The starting design is a 113-residue nanobody directed at a SPIN-DOC-like zinc-finger domain-containing protein from aphids (Aphidinae), possibly just one domain of it.

Target: MNVSKKRKIDSECRVFQHKWINQYFVIENKGKVMCLVCRELISVLKEYNIKWHYESKHKVKYDSLYGQLREIEVNKLQ

Starting nanobody: QVQLQESGGGLVQPGGSLRLSCAASGTTFSDSPVGWYRQAPGKERELVASINEADDTYYAESVEGRFTISRDNVKNTLYLQMNSLKPEDTAMYYCRDFESDSWGQGTQVTVSS

Backbone model:
Amino acid sequence: MNVSKKRKIDSECRVFQHKWINQYFVIENKGKVMCLVCRELISVLKEYNIKWHYESKHKVKYDSLYGQLREIEVNKLQ
Amino acid sequence: QVQLQESGGGLVQPGGSLRLSCAASGTTFSDSPVGWYRQAPGKERELVASINEADDTYYAESVEGRFTISRDNVKNTLYLQMNSLKPEDTAMYYCRDFESDSWGQGTQVTVSS
Repeated sequence: MNVSKKRKIDSECRVFQHKWINQYFVIENKGKVMCLVCRELISVLKEYNIKWHYESKHKVKYDSLYGQLREIEVNKLQ
Repeated sequence: QVQLQESGGGLVQPGGSLRLSCAASGTTFSDSPVGWYRQAPGKERELVASINEADDTYYAESVEGRFTISRDNVKNTLYLQMNSLKPEDTAMYYCRDFESDSWGQGTQVTVSS
């Protein structure tokens, strides 16, 4: 069991993570996060806001895509 | 420590209404996306309704027009008004805070004649 003592908020709030691209169908766009599915900008660069957007608006349709198929769809929507 | 406590569940007839509440401590609901999920026996937990810090809302298609999510920032409490209840709404309902990734223990809603 891995227990981190670093503040979760500090590490997640300030830097776009490349893993979010496939996790949540987003890209970084001029310091902001853009959803690849609906093209909305997510102005708060925090994972929980990006996750909320994906889970609320796109999860039902896109969670069935995984692995290479998910990567292909991400590339198509870029 | 974040604590979420749901209440307001119960047994209700089809077509009836219930209002669920989720009281929070250790977090500020006005600063975080929060939501209601439900899980029926043998099914995966699913998002029912959510609201973010900018008051953008989401509703699952199965409940849109019947359920209304809201929050009271003074009481730090999340609500789910459930109208026109159907037997398929029977489930354990959970409150979630996205910032802390915390869940409540749930409140049971049973819709049966």

Residues are numbered sequentially along each chain, not by an antibody scheme. The nanobody sits against a helical stretch of the target, where binder Pro33, Ser50, Asn52 and Phe98 gather around target Trp52. Binder Arg96 and Tyr37 engage target Glu55, while binder Leu47 and Tyr58 rest on target Ser56. All structures here are computed, and each mutation's effect is inferred from how a model rates the interface, not from measurement.

## Variant 1: E99R

E99R reverses the charge of a CDR3 glutamate that lies against target Tyr48. Predicted binding is essentially unchanged, and the starting design remains the current lead. Arginine lies against the same ring, suggesting that either long side chain can supply this contact.

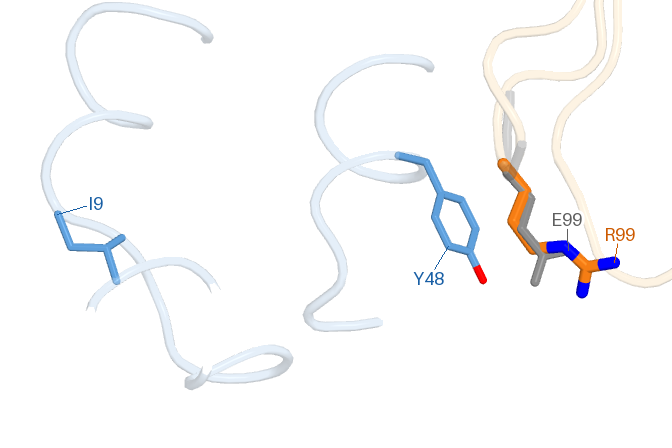
E99R beside target Ile9 and Tyr48, with the old side chain gray, the new one orange and target residues blue. Only one of the repeated predictions is pictured each time, with dashes for its possible hydrogen bonds; the text counts only contacts that most of the models share.

## Variant 2: Y58T+R96Q+F98V+E99F

Y58T+R96Q+F98V+E99F changes four binder residues: Tyr58 touches target Ser56, Arg96 pairs with Glu55, Phe98 meets Lys51 and Trp52, and Glu99 meets Tyr48. The variant is predicted to bind far more weakly and is dropped. No reliable pose emerges. Losing a salt bridge and an aromatic contact together could explain this.

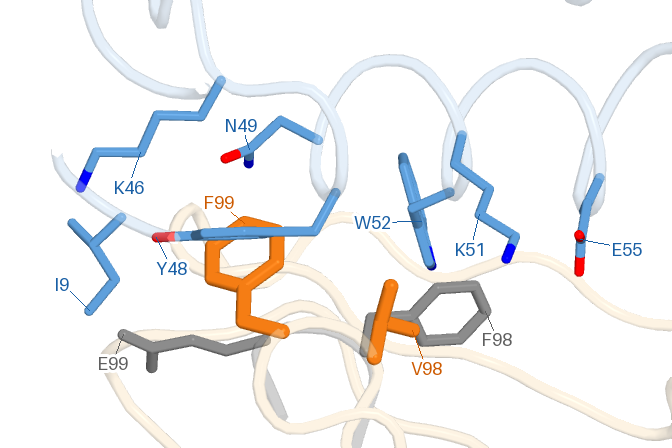
F98V and E99F overlaid on the lead's pose, near target Tyr48, Lys51, Trp52 and Glu55.

## Variant 3: F98A

F98A removes just the CDR3 ring that presses against target Lys51 and Trp52. This is predicted to impair binding severely, so Phe98 stays. The variant's placement is uncertain, but a methyl group probably cannot cover the tryptophan and lysine surfaces as the ring does.

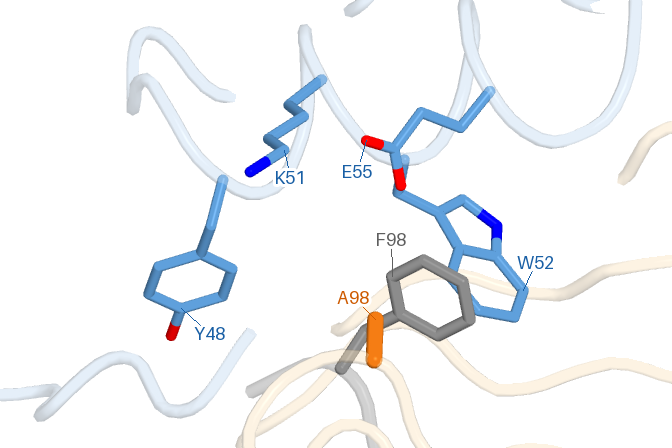
F98A with target Tyr48, Lys51, Trp52 and Glu55.

## Variant 4: Y58A

Y58A trims the CDR2 tyrosine resting on target Ser56. The variant is predicted to bind more tightly and becomes the current lead. Alanine still touches Ser56, and binder Asp56 now packs against target Trp52 and forms a salt bridge with Lys57. Removing the bulky ring may let CDR2 settle closer, so the gain appears at a neighboring residue.

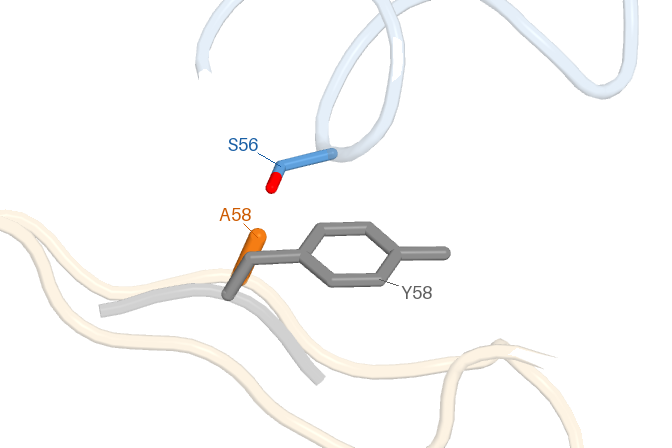
Y58A next to target Ser56.

## Variant 5: S50I+I51L+T57S+A58V

S50I+I51L+T57S+A58V reworks CDR2. Ser50 hydrogen-bonds to target Trp52 and Ser56, Ile51 grazes Trp52, Thr57 grazes Lys57, and Ala58 touches Ser56. The variant scores far below the current lead and is set aside. It has no dependable pose. Isoleucine cannot make the serine's side-chain hydrogen bonds, though any of the four mutations could contribute.

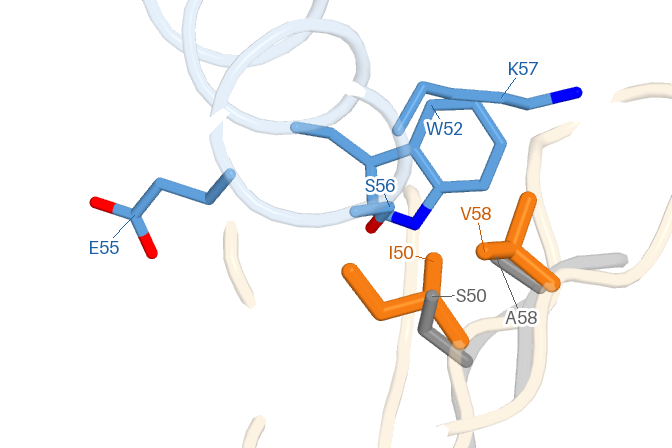
S50I and A58V superposed on the lead's pose, with target Trp52, Glu55, Ser56 and Lys57.

## Variant 6: D56L

D56L replaces the CDR2 aspartate that contacts target Trp52 and pairs with Lys57, close to the like-charged Glu40. The result is expected to be a weaker binder, and Asp56 is kept. The model cannot place this variant with confidence. Leucine is similar in size but uncharged, so the attraction to Lys57 probably outweighs any repulsion from Glu40.

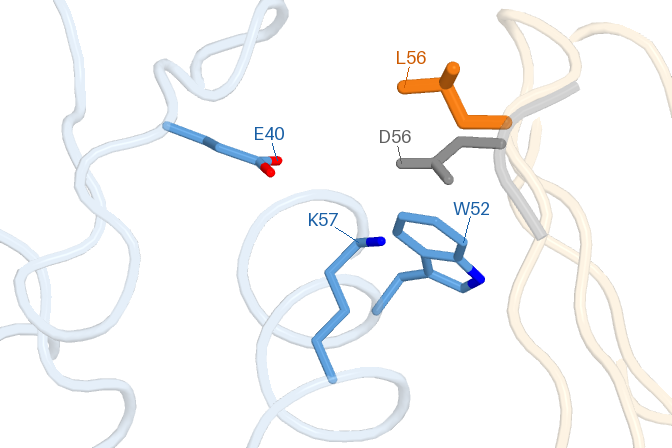
D56L among target Glu40, Trp52 and Lys57.

## Variant 7: S50Y+R96S

S50Y+R96S enlarges the serine bonded to target Trp52 and Ser56 and shortens the arginine paired with Glu55. The pair is predicted to impair binding greatly and is discarded. No clear docking arrangement remains. Crowding at binder position 50, loss of the salt bridge, or both may be responsible.

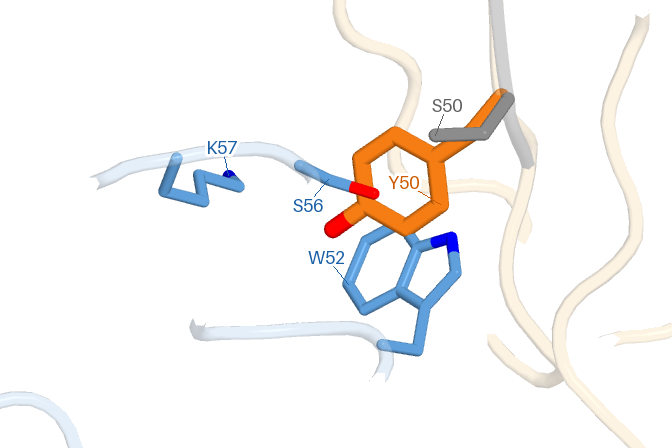
S50Y laid onto the lead's pose, facing target Trp52, Ser56 and Lys57.

## Variant 8: N52A+T57D

N52A+T57D alters binder Asn52, which lies against target Trp52, and binder Thr57, which brushes target Lys57. This variant is expected to be a much weaker binder, leaving the lead unchanged. Its pose is unresolved. An acid near Lys57 looks attractive, but any benefit may be outweighed by lost packing on the tryptophan.

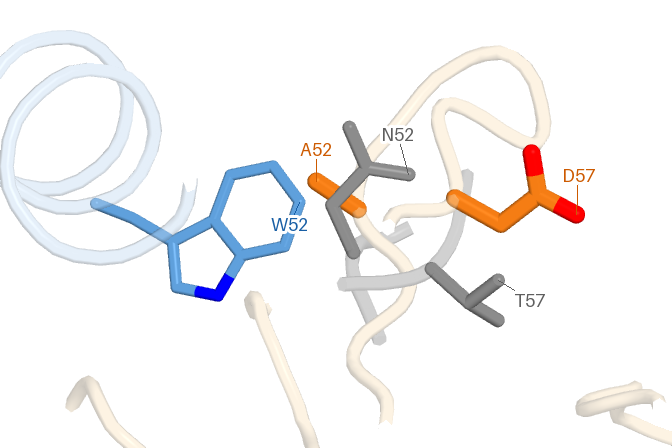
N52A and T57D with target Trp52.

## Variant 9: D31F+E53Q+F98A+E99F

D31F+E53Q+F98A+E99F spans all three binder loops. Asp31 skims target Tyr48, Glu53 hydrogen-bonds to Asn49, Phe98 covers Trp52, and Glu99 leans on Tyr48. The combination scores far below the current lead and is not kept. It yields no trustworthy pose. F98A alone caused a large predicted loss earlier, and the two new phenylalanines apparently do not compensate.

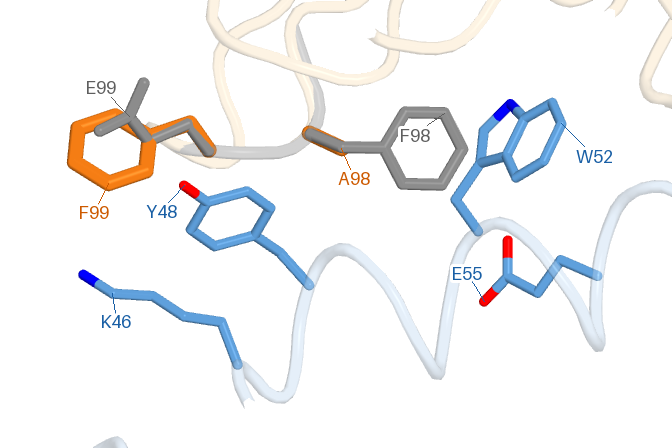
F98A and E99F overlaid on the lead's pose, near target Lys46, Tyr48, Trp52 and Glu55.

## Variant 10: E99R

E99R again replaces the glutamate against target Tyr48, now with Y58A present. The variant scores about level with the current lead and is not adopted. Arginine keeps the Tyr48 contact and adds a salt bridge to target Glu12. An extra ion pair need not help, perhaps because water competes for the charges.

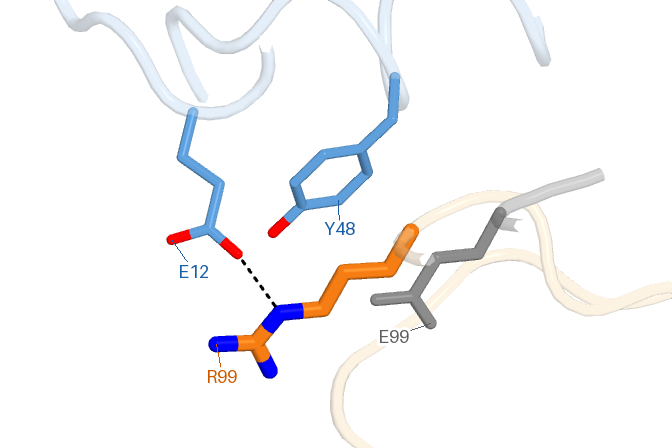
E99R with target Glu12 and Tyr48.

## Variant 11: N52W+F98P

N52W+F98P changes binder Asn52 and Phe98, both in contact with target Trp52. The variant is predicted to bind much more weakly and is dropped. It finds no convincing pose. Proline removes the aromatic ring and constrains the CDR3 backbone, while the added tryptophan may be too large for its place in CDR2.

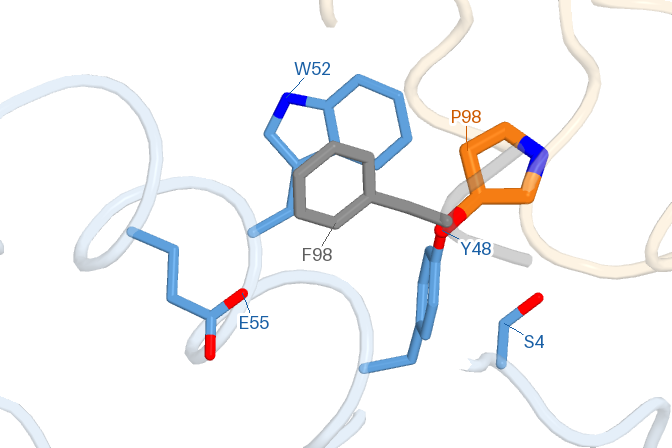
N52W+F98P, showing F98P with target Ser4, Tyr48, Trp52 and Glu55.

## Variant 12: R96E

R96E reverses the charge of the CDR3 arginine that pairs with target Glu55 and lies near Lys51. This is predicted to impair binding sharply, so arginine stays. Although the pose is uncertain, glutamate would face a like charge in Glu55. That salt bridge seems to matter more than relieving repulsion from Lys51.

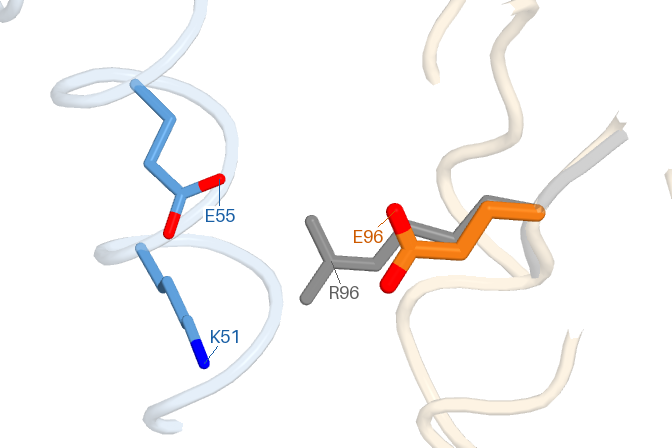
R96E superposed on the lead's pose, beside target Lys51 and Glu55.

## Variant 13: D31V+P33M

D31V+P33M alters CDR1, where Asp31 lightly touches target Tyr48 and Pro33 nestles against Tyr48, Asn49 and Trp52. The variant scores far below the current lead and is discarded. Its position on the target is ill-defined. A long, flexible methionine may fit poorly where the compact proline sits, although D31V could share the blame.

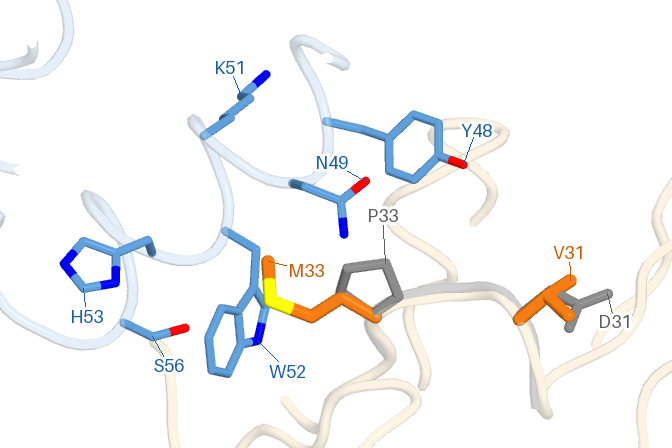
P33M and D31V laid onto the lead's pose, near target Tyr48, Asn49 and Trp52.

## Variant 14: P33K+V34M+T57W+E99Y

P33K+V34M+T57W+E99Y replaces the same proline along with binder Val34, Thr57 and Glu99. The first two of these graze target Trp52 and Lys57 respectively, and the third rests on Tyr48. The result is expected to be a far weaker binder and is set aside. No credible pose emerges. Burying a lysine at position 33 could be costly, but the four effects cannot be separated.

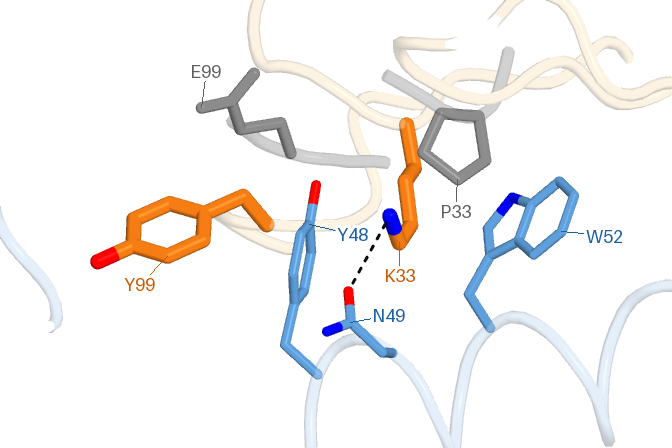
P33K and E99Y with target Tyr48, Asn49 and Trp52.

## Variant 15: I51L+F98W

I51L+F98W swaps binder Ile51, which just reaches target Trp52, for its isomer and enlarges the ring packed against that tryptophan. The pair is predicted to improve binding and becomes the current lead. Leu51 remains peripheral, while Trp98 contacts target Lys51 and Trp52 and hydrogen-bonds to Glu55. Binder Tyr37 and Glu53 lose their hydrogen bonds to target Glu55 and Asn49. The indole's broader surface and NH donor plausibly outweigh those losses, though F98W is not tested alone.

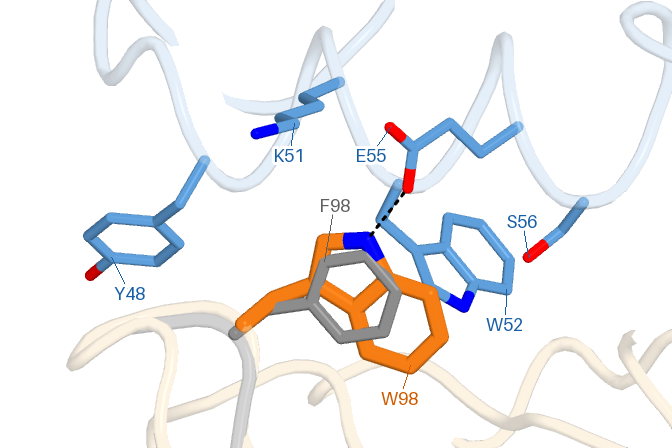
F98W with target Tyr48, Lys51, Trp52, Glu55 and Ser56.

## Variant 16: F29V+L51I+A54E+E99R

F29V+L51I+A54E+E99R changes binder Phe29 and Ala54, neither in steady contact with the target, plus Leu51 at the edge of target Trp52 and Glu99 on Tyr48. The variant is predicted to bind more tightly and takes over as the current lead. Glu54 hydrogen-bonds to target Ser43, and binder Glu53 regains its bond to Asn49. Val29 stays off the interface, Ile51 remains marginal, and Arg99 rests on Tyr48. Since E99R alone was neutral twice, the CDR2 bonds are a likelier explanation, but no mutation is isolated here.

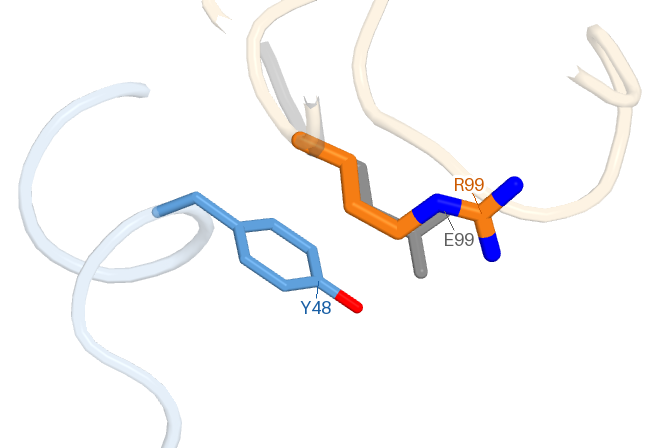
E99R against target Tyr48.

## Variant 17: D31V+S50F+A58Y+R99Q

D31V+S50F+A58Y+R99Q changes binder Asp31 and Arg99, both by target Tyr48, along with Ser50, bonded to Trp52 and Ser56, and Ala58, which touches Ser56. The variant is predicted to bind far more weakly and is not kept. It lacks a reliable pose. Two added rings probably crowd CDR2, and A58Y undoes an earlier predicted gain.

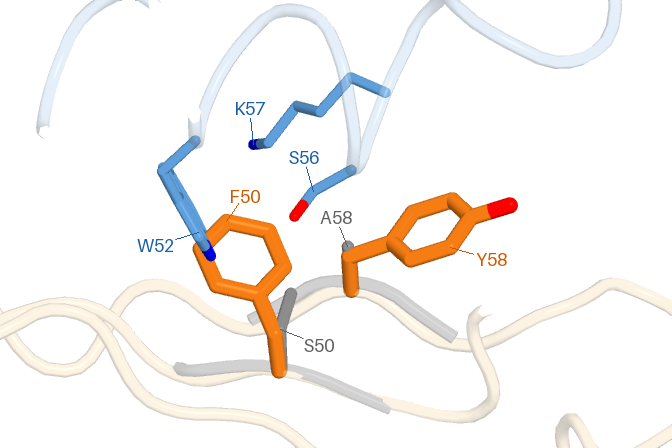
S50F and A58Y overlaid on the lead's pose, near target Trp52, Ser56 and Lys57.

## The final design

Variant 16 is the best overall, carrying F29V+A54E+Y58A+F98W+E99R relative to the start. It has a confidently modelled interface and is predicted to bind far more tightly than the starting nanobody.

Final nanobody: QVQLQESGGGLVQPGGSLRLSCAASGTTVSDSPVGWYRQAPGKERELVASINEEDDTAYAESVEGRFTISRDNVKNTLYLQMNSLKPEDTAMYYCRDWRSDSWGQGTQVTVSS

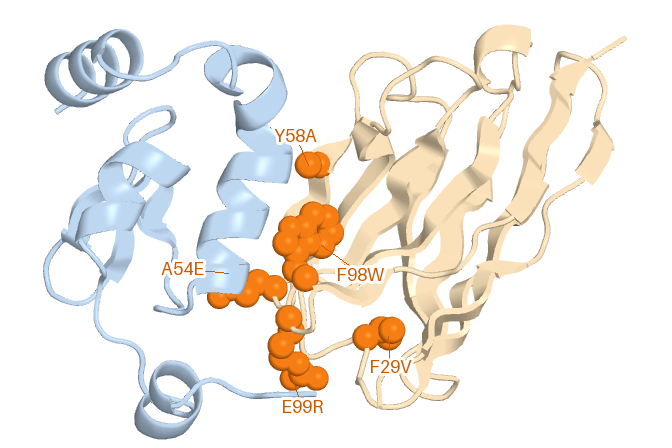
The final complex, with the target pale blue, the binder pale orange and side chains that differ from the start as orange spheres.

The predictions favor a binder that surrounds target Trp52 and pairs with the charges beside it. Single mutations give the clearest guidance: a large aromatic at binder position 98, arginine at 96 for target Glu55, aspartate at 56 for target Lys57, and a small residue at 58 against target Ser56.

Evidence from combined mutations more tentatively favors tryptophan at 98, compact Pro33 and Ser50, Asn52 against the target's tryptophan, and glutamates at 53 and 54 to reach target Asn49 and Ser43. Position 99 accepts either glutamate or arginine against target Tyr48. The predictions argue against shrinking residue 98, reversing the charge at 96, making 56 hydrophobic, or adding bulk at 33, 50 and 58.